# Side-chain swaps in a minibinder against an N-terminal E2 ubiquitin-conjugating enzyme

The target is an N-terminal E2 ubiquitin-conjugating enzyme.

Target sequence: MSNTMEKRLQKELMKLVSEPPAGVTFDSESADSKLTLWKVKVVGAKDTLYDGESFILQFKFTPKYPFESPQVIFIGPNIPVHPHIYSNGHICLSILTDDWSPALSVQAVCLSIVSMLSSCKKKVRPPDNVVYVSTCSKNPKKTNWYYHDDSQS

Starting binder sequence: NEKKEKEIKELKKMLKLMKKYFKQFMKILEESGSGLDDEDDRELFFMFIKLITMYREKLKELKNQ

All structures and binding outcomes described here come from computation, and none has been measured.

## Round 1

Two binder swaps, L to M at position 17 and Y to R at position 21, are predicted to be severely damaging. Originally, L17 rests on target A31, while Y21 lies against target L13, S33 and L35 and hydrogen-bonds to the backbone of target D32. The variant has no reliable placement, and the two swaps cannot be separated here. The starting sequence remains the working design.

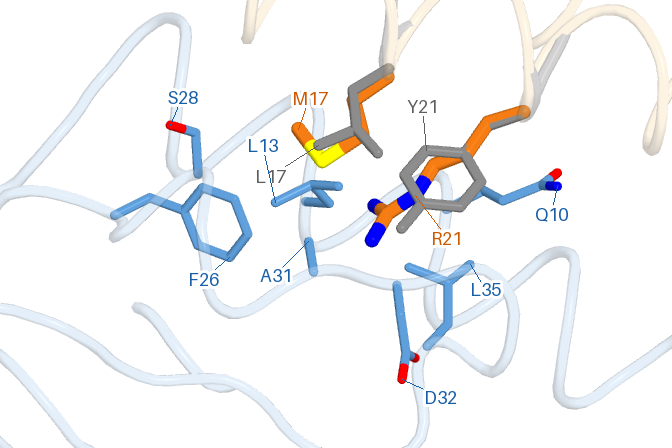
Y to R at 21 and L to M at 17, overlaid on the earlier pose near target L13, A31 and L35, with old side chains gray, new ones orange and target residues blue. Here and below, any dashes link polar atoms that lie close in one sampled model; only those that persist from model to model count as bonds in the text.

## Round 2

With K to L at position 13 and K to G at position 50, the modelled interface improves. On the first helix, binder L13 gives up the lysine's salt bridge to target E29 and packs against target S28 and E29. Binder E10 loses its hydrogen bond to target S28, and position 50 has no stable contact before or after. Nonpolar packing may suit this loop, though neither swap is tested alone. Both enter the working design.

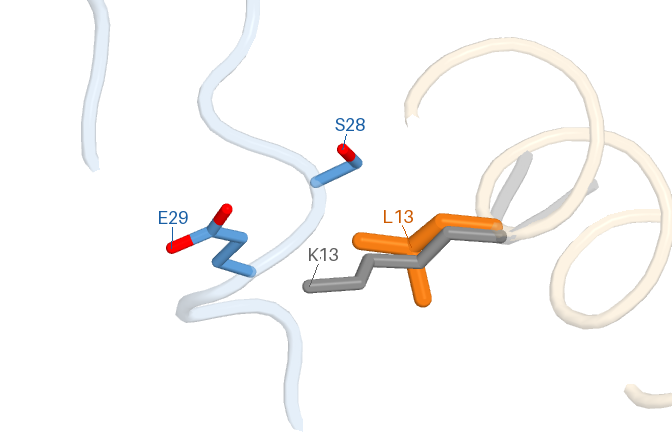
K to L at 13, beside target S28 and E29.

## Round 3

Changing L to F at position 13 is predicted to impair binding. The ring meets the same target residues, S28 and E29, so the contacts do not explain the decline. Leucine stays.

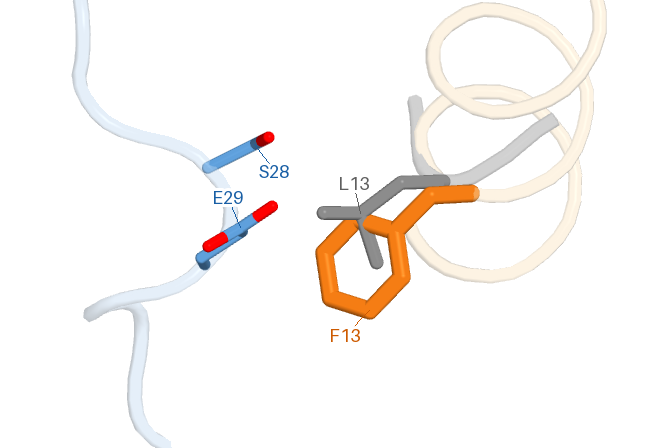
L to F at 13, beside target S28 and E29.

## Round 4

The swap of I to G at position 28 is far inferior by the score. Binder I28, on the first helix, packs against N3, E6 and K7 of a target helix, and without it no dependable pose emerges. Glycine removes the side chain and tends to destabilize helices, either of which could be responsible. Isoleucine is retained.

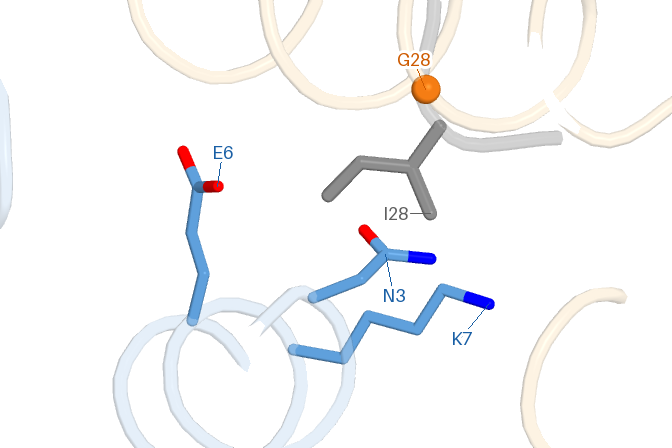
I to G at 28, with target N3, E6 and K7.

## Round 5

Together, L to M at position 17 and Q to S at position 24 are predicted to be advantageous. Binder M17 keeps leucine's contacts with target S28 and A31 and also reaches target L13 and F26, plausibly because it is longer and more flexible. Binder S24 hydrogen-bonds to target E6, whereas glutamine bonded to the backbone of target S33. On the second helix, L51 gains packing on target V17 and S18, and Y55 on target V17. The pair is carried forward, with the credit undivided.

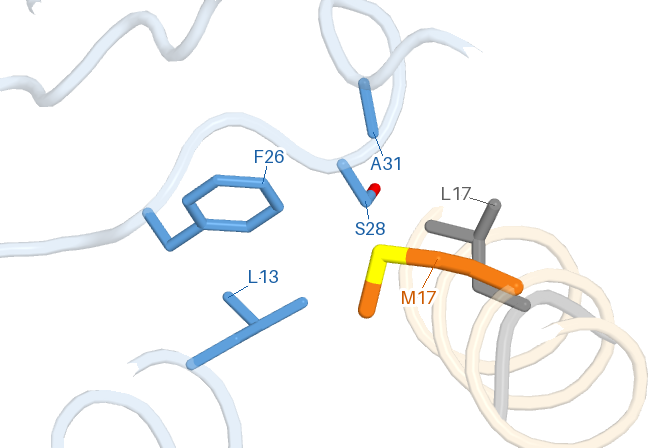
L to M at 17, among target L13, F26, S28 and A31.

## Round 6

When I goes to T at position 28, the modelled interface deteriorates sharply. No credible pose replaces the packing on target N3, E6 and K7. Threonine is branched like isoleucine but smaller and polar, which suggests that branching alone is insufficient. The swap is discarded.

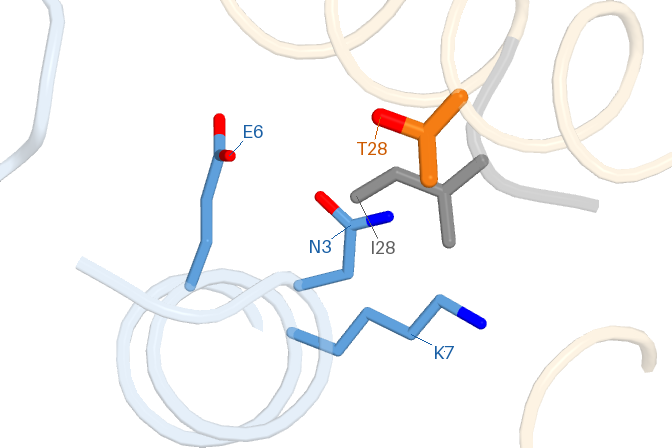
I to T at 28, with target N3, E6 and K7.

## Round 7

Combining F to L at position 25 with L to F at position 51 is predicted to impair binding greatly. In the working design, F25 lies against target K7, and L51 against target M14, V17 and S18. The variant cannot be placed with confidence. Losing one ring or crowding in another could be the cause, and neither swap is kept.

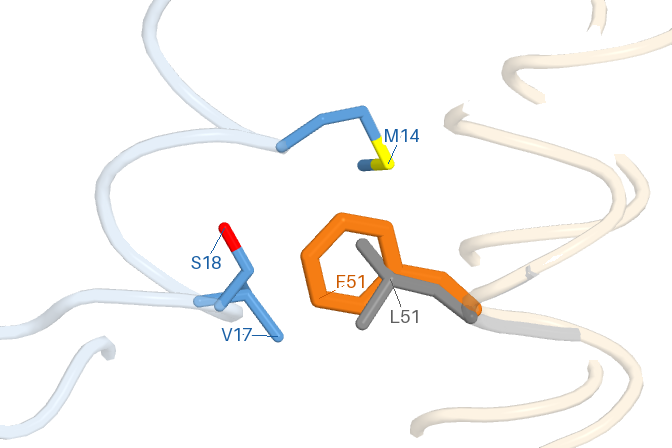
L to F at 51, overlaid on the earlier pose by target M14, V17 and S18.

## Round 8

K to M at position 20 is predicted to be tolerated, with essentially no change. The binder's lysine only grazes target S33, and methionine packs against it to no evident benefit. This position seems peripheral, and K20 remains.

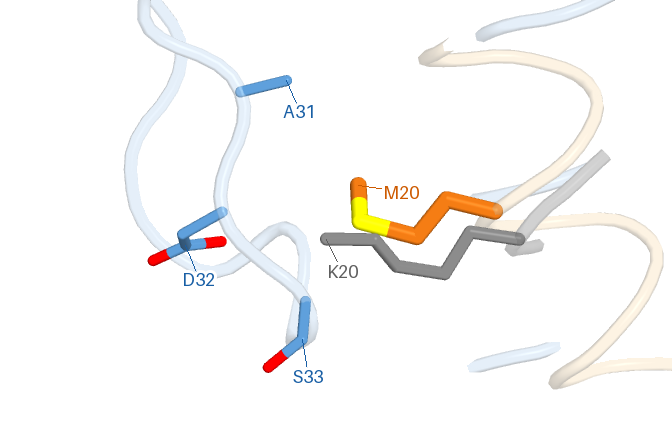
K to M at 20, near target A31, D32 and S33.

## Round 9

Alone, Y to R at position 21 is predicted to be highly damaging. The tyrosine sits among target L13, A31, S33 and L35 and bonds to the backbone of target D32. With arginine the binder shifts, and R21 lands on target Y132. A flexible, charged chain probably suits the original, partly hydrophobic site poorly, and this swap could by itself account for round 1. Tyrosine stays.

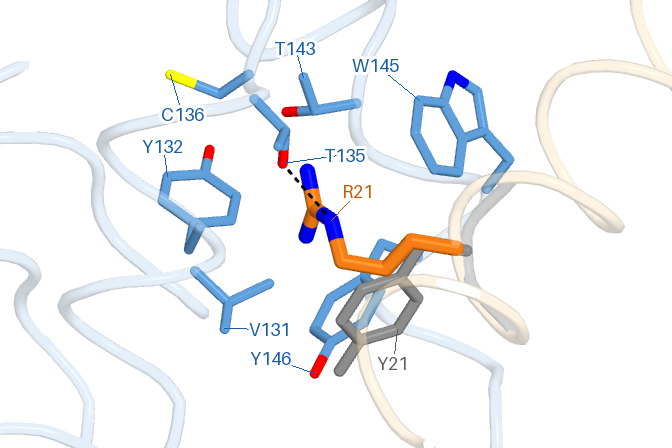
Y to R at 21, with the old binder overlaid on the new pose near target Y132, W145 and Y146.

## Round 10

A variant with L to I at position 13 and F to W at position 48 is inferior by the score. Binder I13 only brushes target S28 and A31, dropping leucine's contact with target E29. Binder W48 preserves the packing on target Q10 and M14 and adds a hydrogen bond to that glutamine, but binder M18 loses touch with target M14. The extra bond evidently does not secure a net gain, and the working design is unchanged.

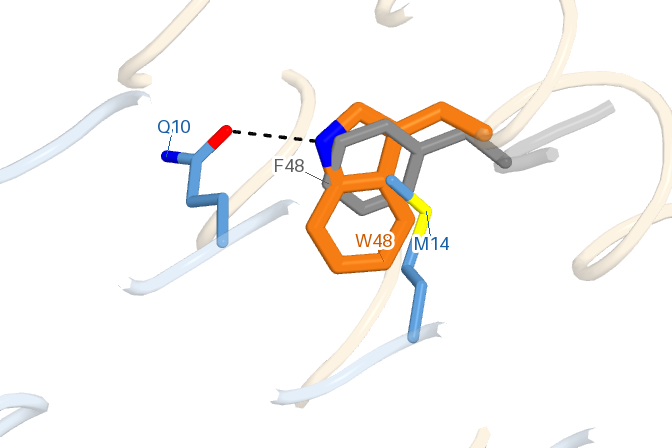
F to W at 48, against target Q10 and M14.

## Round 11

After Y to Q at position 21 and F to M at position 25, the modelled interface deteriorates markedly. Binder Q21 keeps the main-chain hydrogen bond to target Q10 but packs only on target L35. Binder M25 contacts target Q10 instead of K7, and the salt bridge from binder D40 to target K11 disappears. Removing two rings probably leaves this surface poorly covered. Both swaps are dropped.

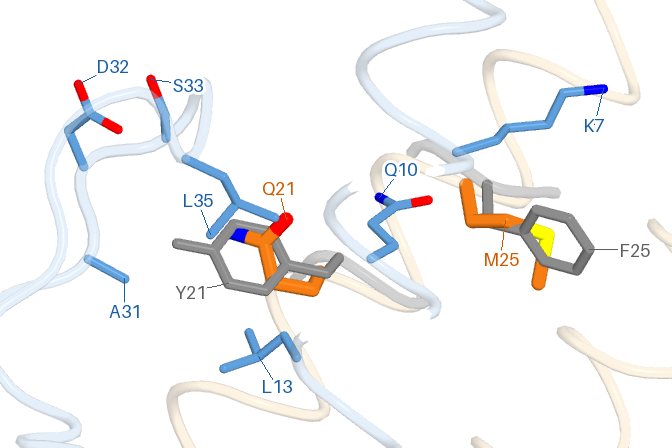
Y to Q at 21 and F to M at 25, near target K7, Q10, L13 and L35.

## Round 12

The pairing of F to Y at position 25 and E to R at position 43 is predicted to be very damaging. Binder F25 had packed on target K7, and E43 had formed a salt bridge with target K11; now no trustworthy pose is found. Arginine facing lysine would be repulsive, although the tyrosine's added hydroxyl may also matter. Neither is adopted.

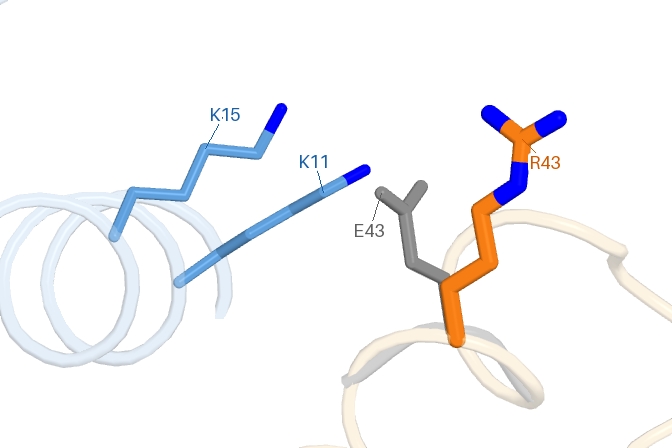
E to R at 43, overlaid on the earlier pose beside target K11 and K15.

## Round 13

F to M at position 25, joined by M to G at position 47, is far inferior by the score. Binder M25 again moves from target K7 to Q10. On the second helix, M47 had covered target M14 and K15, whereas glycine scarcely reaches target M14. Thinner packing from both helices is a likely explanation, and the pair is set aside.

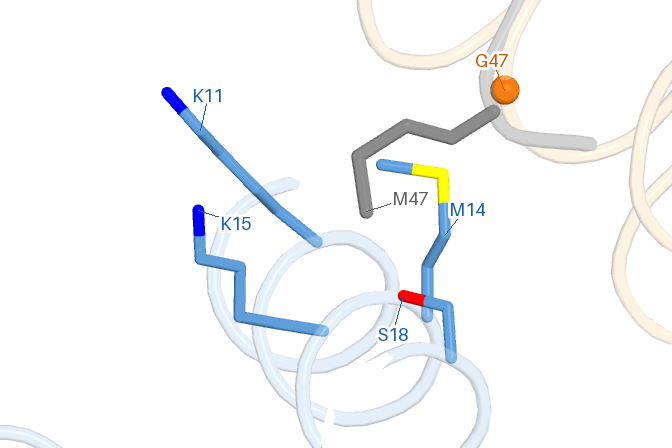
M to G at 47, facing target K11, M14, K15 and S18.

## Round 14

Swapping D to A at position 41 is predicted to impair binding severely. The aspartate, on the binder's second helix, forms a salt bridge with target K7, and the alanine variant has no reliable pose. Because the swap stands alone, it points to this charge pair as an important anchor. D41 is retained.

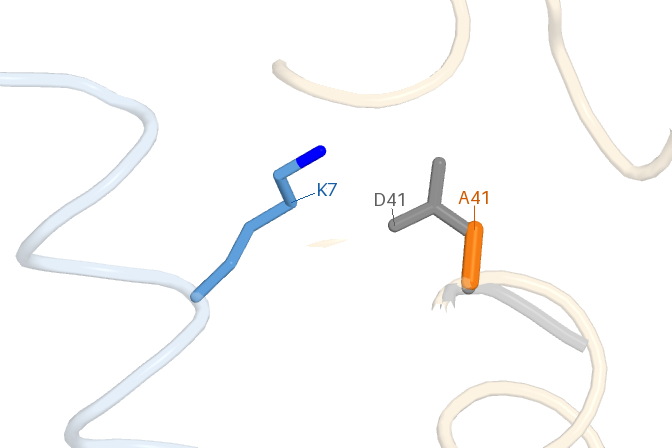
D to A at 41, overlaid on the earlier pose next to target K7.

## Round 15

The modelled interface deteriorates greatly with L to V at position 44 and Y to F at position 55. Binder L44 had nestled among target K7, Q10 and K11, and Y55 had rested on target V17. No dependable pose remains. Valine's shorter reach is a plausible cause, but the lost hydroxyl cannot be excluded. The working design stands.

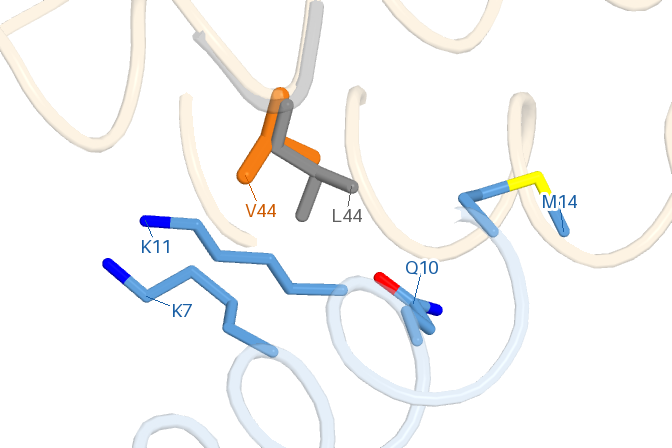
L to V at 44, overlaid on the earlier pose among target K7, Q10, K11 and M14.

## Round 16

F to I at position 25 and L to A at position 44 are jointly predicted to be strongly damaging. Both original side chains pack on target K7, and the variant cannot be positioned with confidence. Shrinking them may leave the lysine's hydrocarbon stem uncovered. Neither swap goes forward.

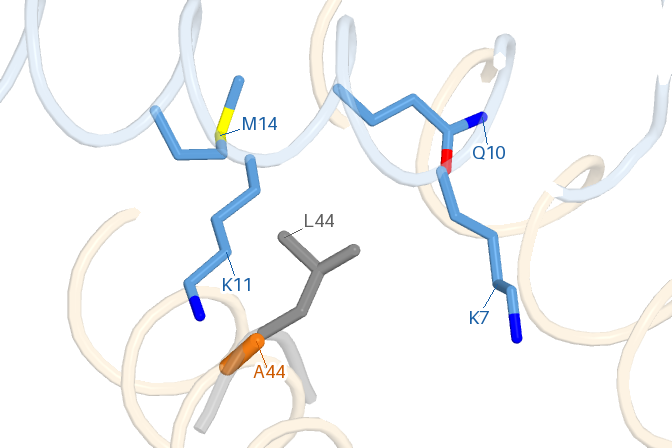
L to A at 44, overlaid on the earlier pose among target K7, Q10, K11 and M14.

## Round 17

Replacing I with N at position 28 is far inferior by the score. Asparagine hydrogen-bonds to target N3 and E6, but of isoleucine's packing partners it keeps only target N3. Taken with the glycine and threonine results, this suggests that the site needs nonpolar bulk despite its polar surroundings. I28 stays.

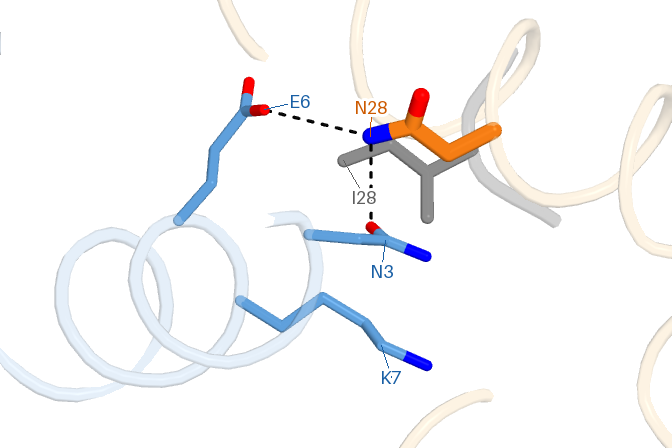
I to N at 28, with target N3, E6 and K7.

## Round 18

With Y to L at position 21 and S to T at position 24, predicted binding is heavily impaired. Binder L21, like glutamine earlier, keeps only the main-chain bond to target Q10 and the packing on target L35. Binder T24 touches target E6 without serine's hydrogen bond. Hydrophobicity alone seems not to replace tyrosine, though threonine may share the blame. Both are rejected.

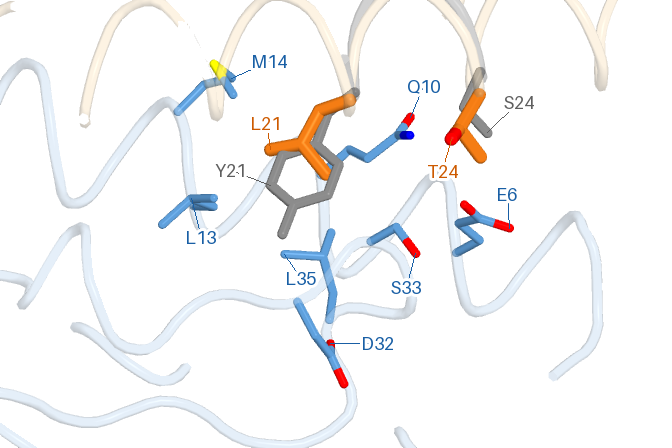
Y to L at 21 and S to T at 24, near target E6, Q10, L13 and L35.

## Round 19

K to D at position 60 is predicted to be advantageous, and it joins the working design. Neither residue, late in the second helix, holds a lasting contact with the target. Elsewhere, binder E10 gains packing on target S28, binder M14 reaches target F26, and binder Y21 bonds to the backbone of target L35 while releasing that of D32. Binder L13 and M17 lose target E29 and S28, respectively. These exchanges do not clearly explain the gain, though a more negative binder might suit the lysine-rich target helix.

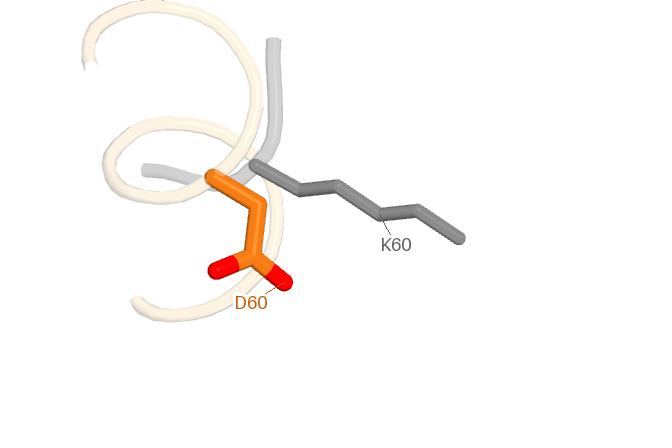
K to D at 60, with no target residue close enough to be drawn.

## The final design and what the target favors

The best design carries the swaps from rounds 2, 5 and 19. It is far superior to the start by the score, and its interface is predicted with confidence.

Final binder sequence: NEKKEKEIKELKLMLKMMKKYFKSFMKILEESGSGLDDEDDRELFFMFIGLITMYREKLDELKNQ

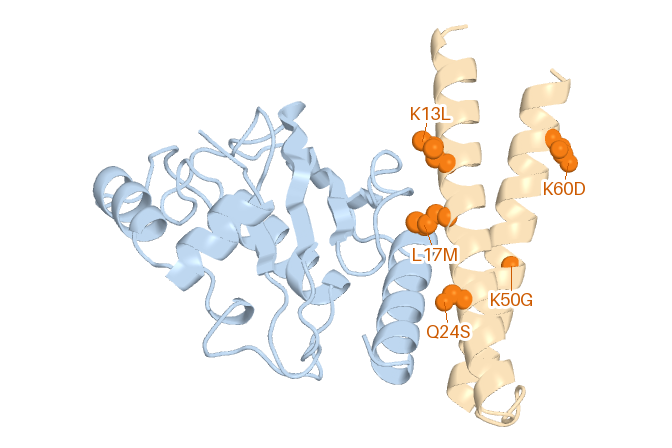
The final complex, with the target pale blue, the binder pale orange and side chains that differ from the start as orange spheres.

The predictions favor a binder that covers the target's N-terminal helix and the nearby loop with substantial side chains. Single swaps give the firmest evidence: tyrosine at binder position 21 for the site around target L13 and L35, isoleucine at 28 against target N3, E6 and K7, and aspartate at 41 opposite target K7.

Paired swaps more tentatively support phenylalanine at 25 and leucine at 44 around target K7, glutamate at 43 opposite target K11, and serine at 24 bonding to target E6. They also favor flexible methionine at 17 reaching target F26, and nonpolar M47, F48 and L51 over target M14. Binder position 20 accepts lysine or methionine, and position 60 prefers aspartate to lysine without touching the target.

The changes to avoid, on these predictions, are small or polar residues at 28, arginine at 21, loss of the acids facing the target's lysines, and trimming of the central packing residues. Extra bulk brings no predicted gain at 13, and new hydrogen bonds at 28 do not make up for lost packing.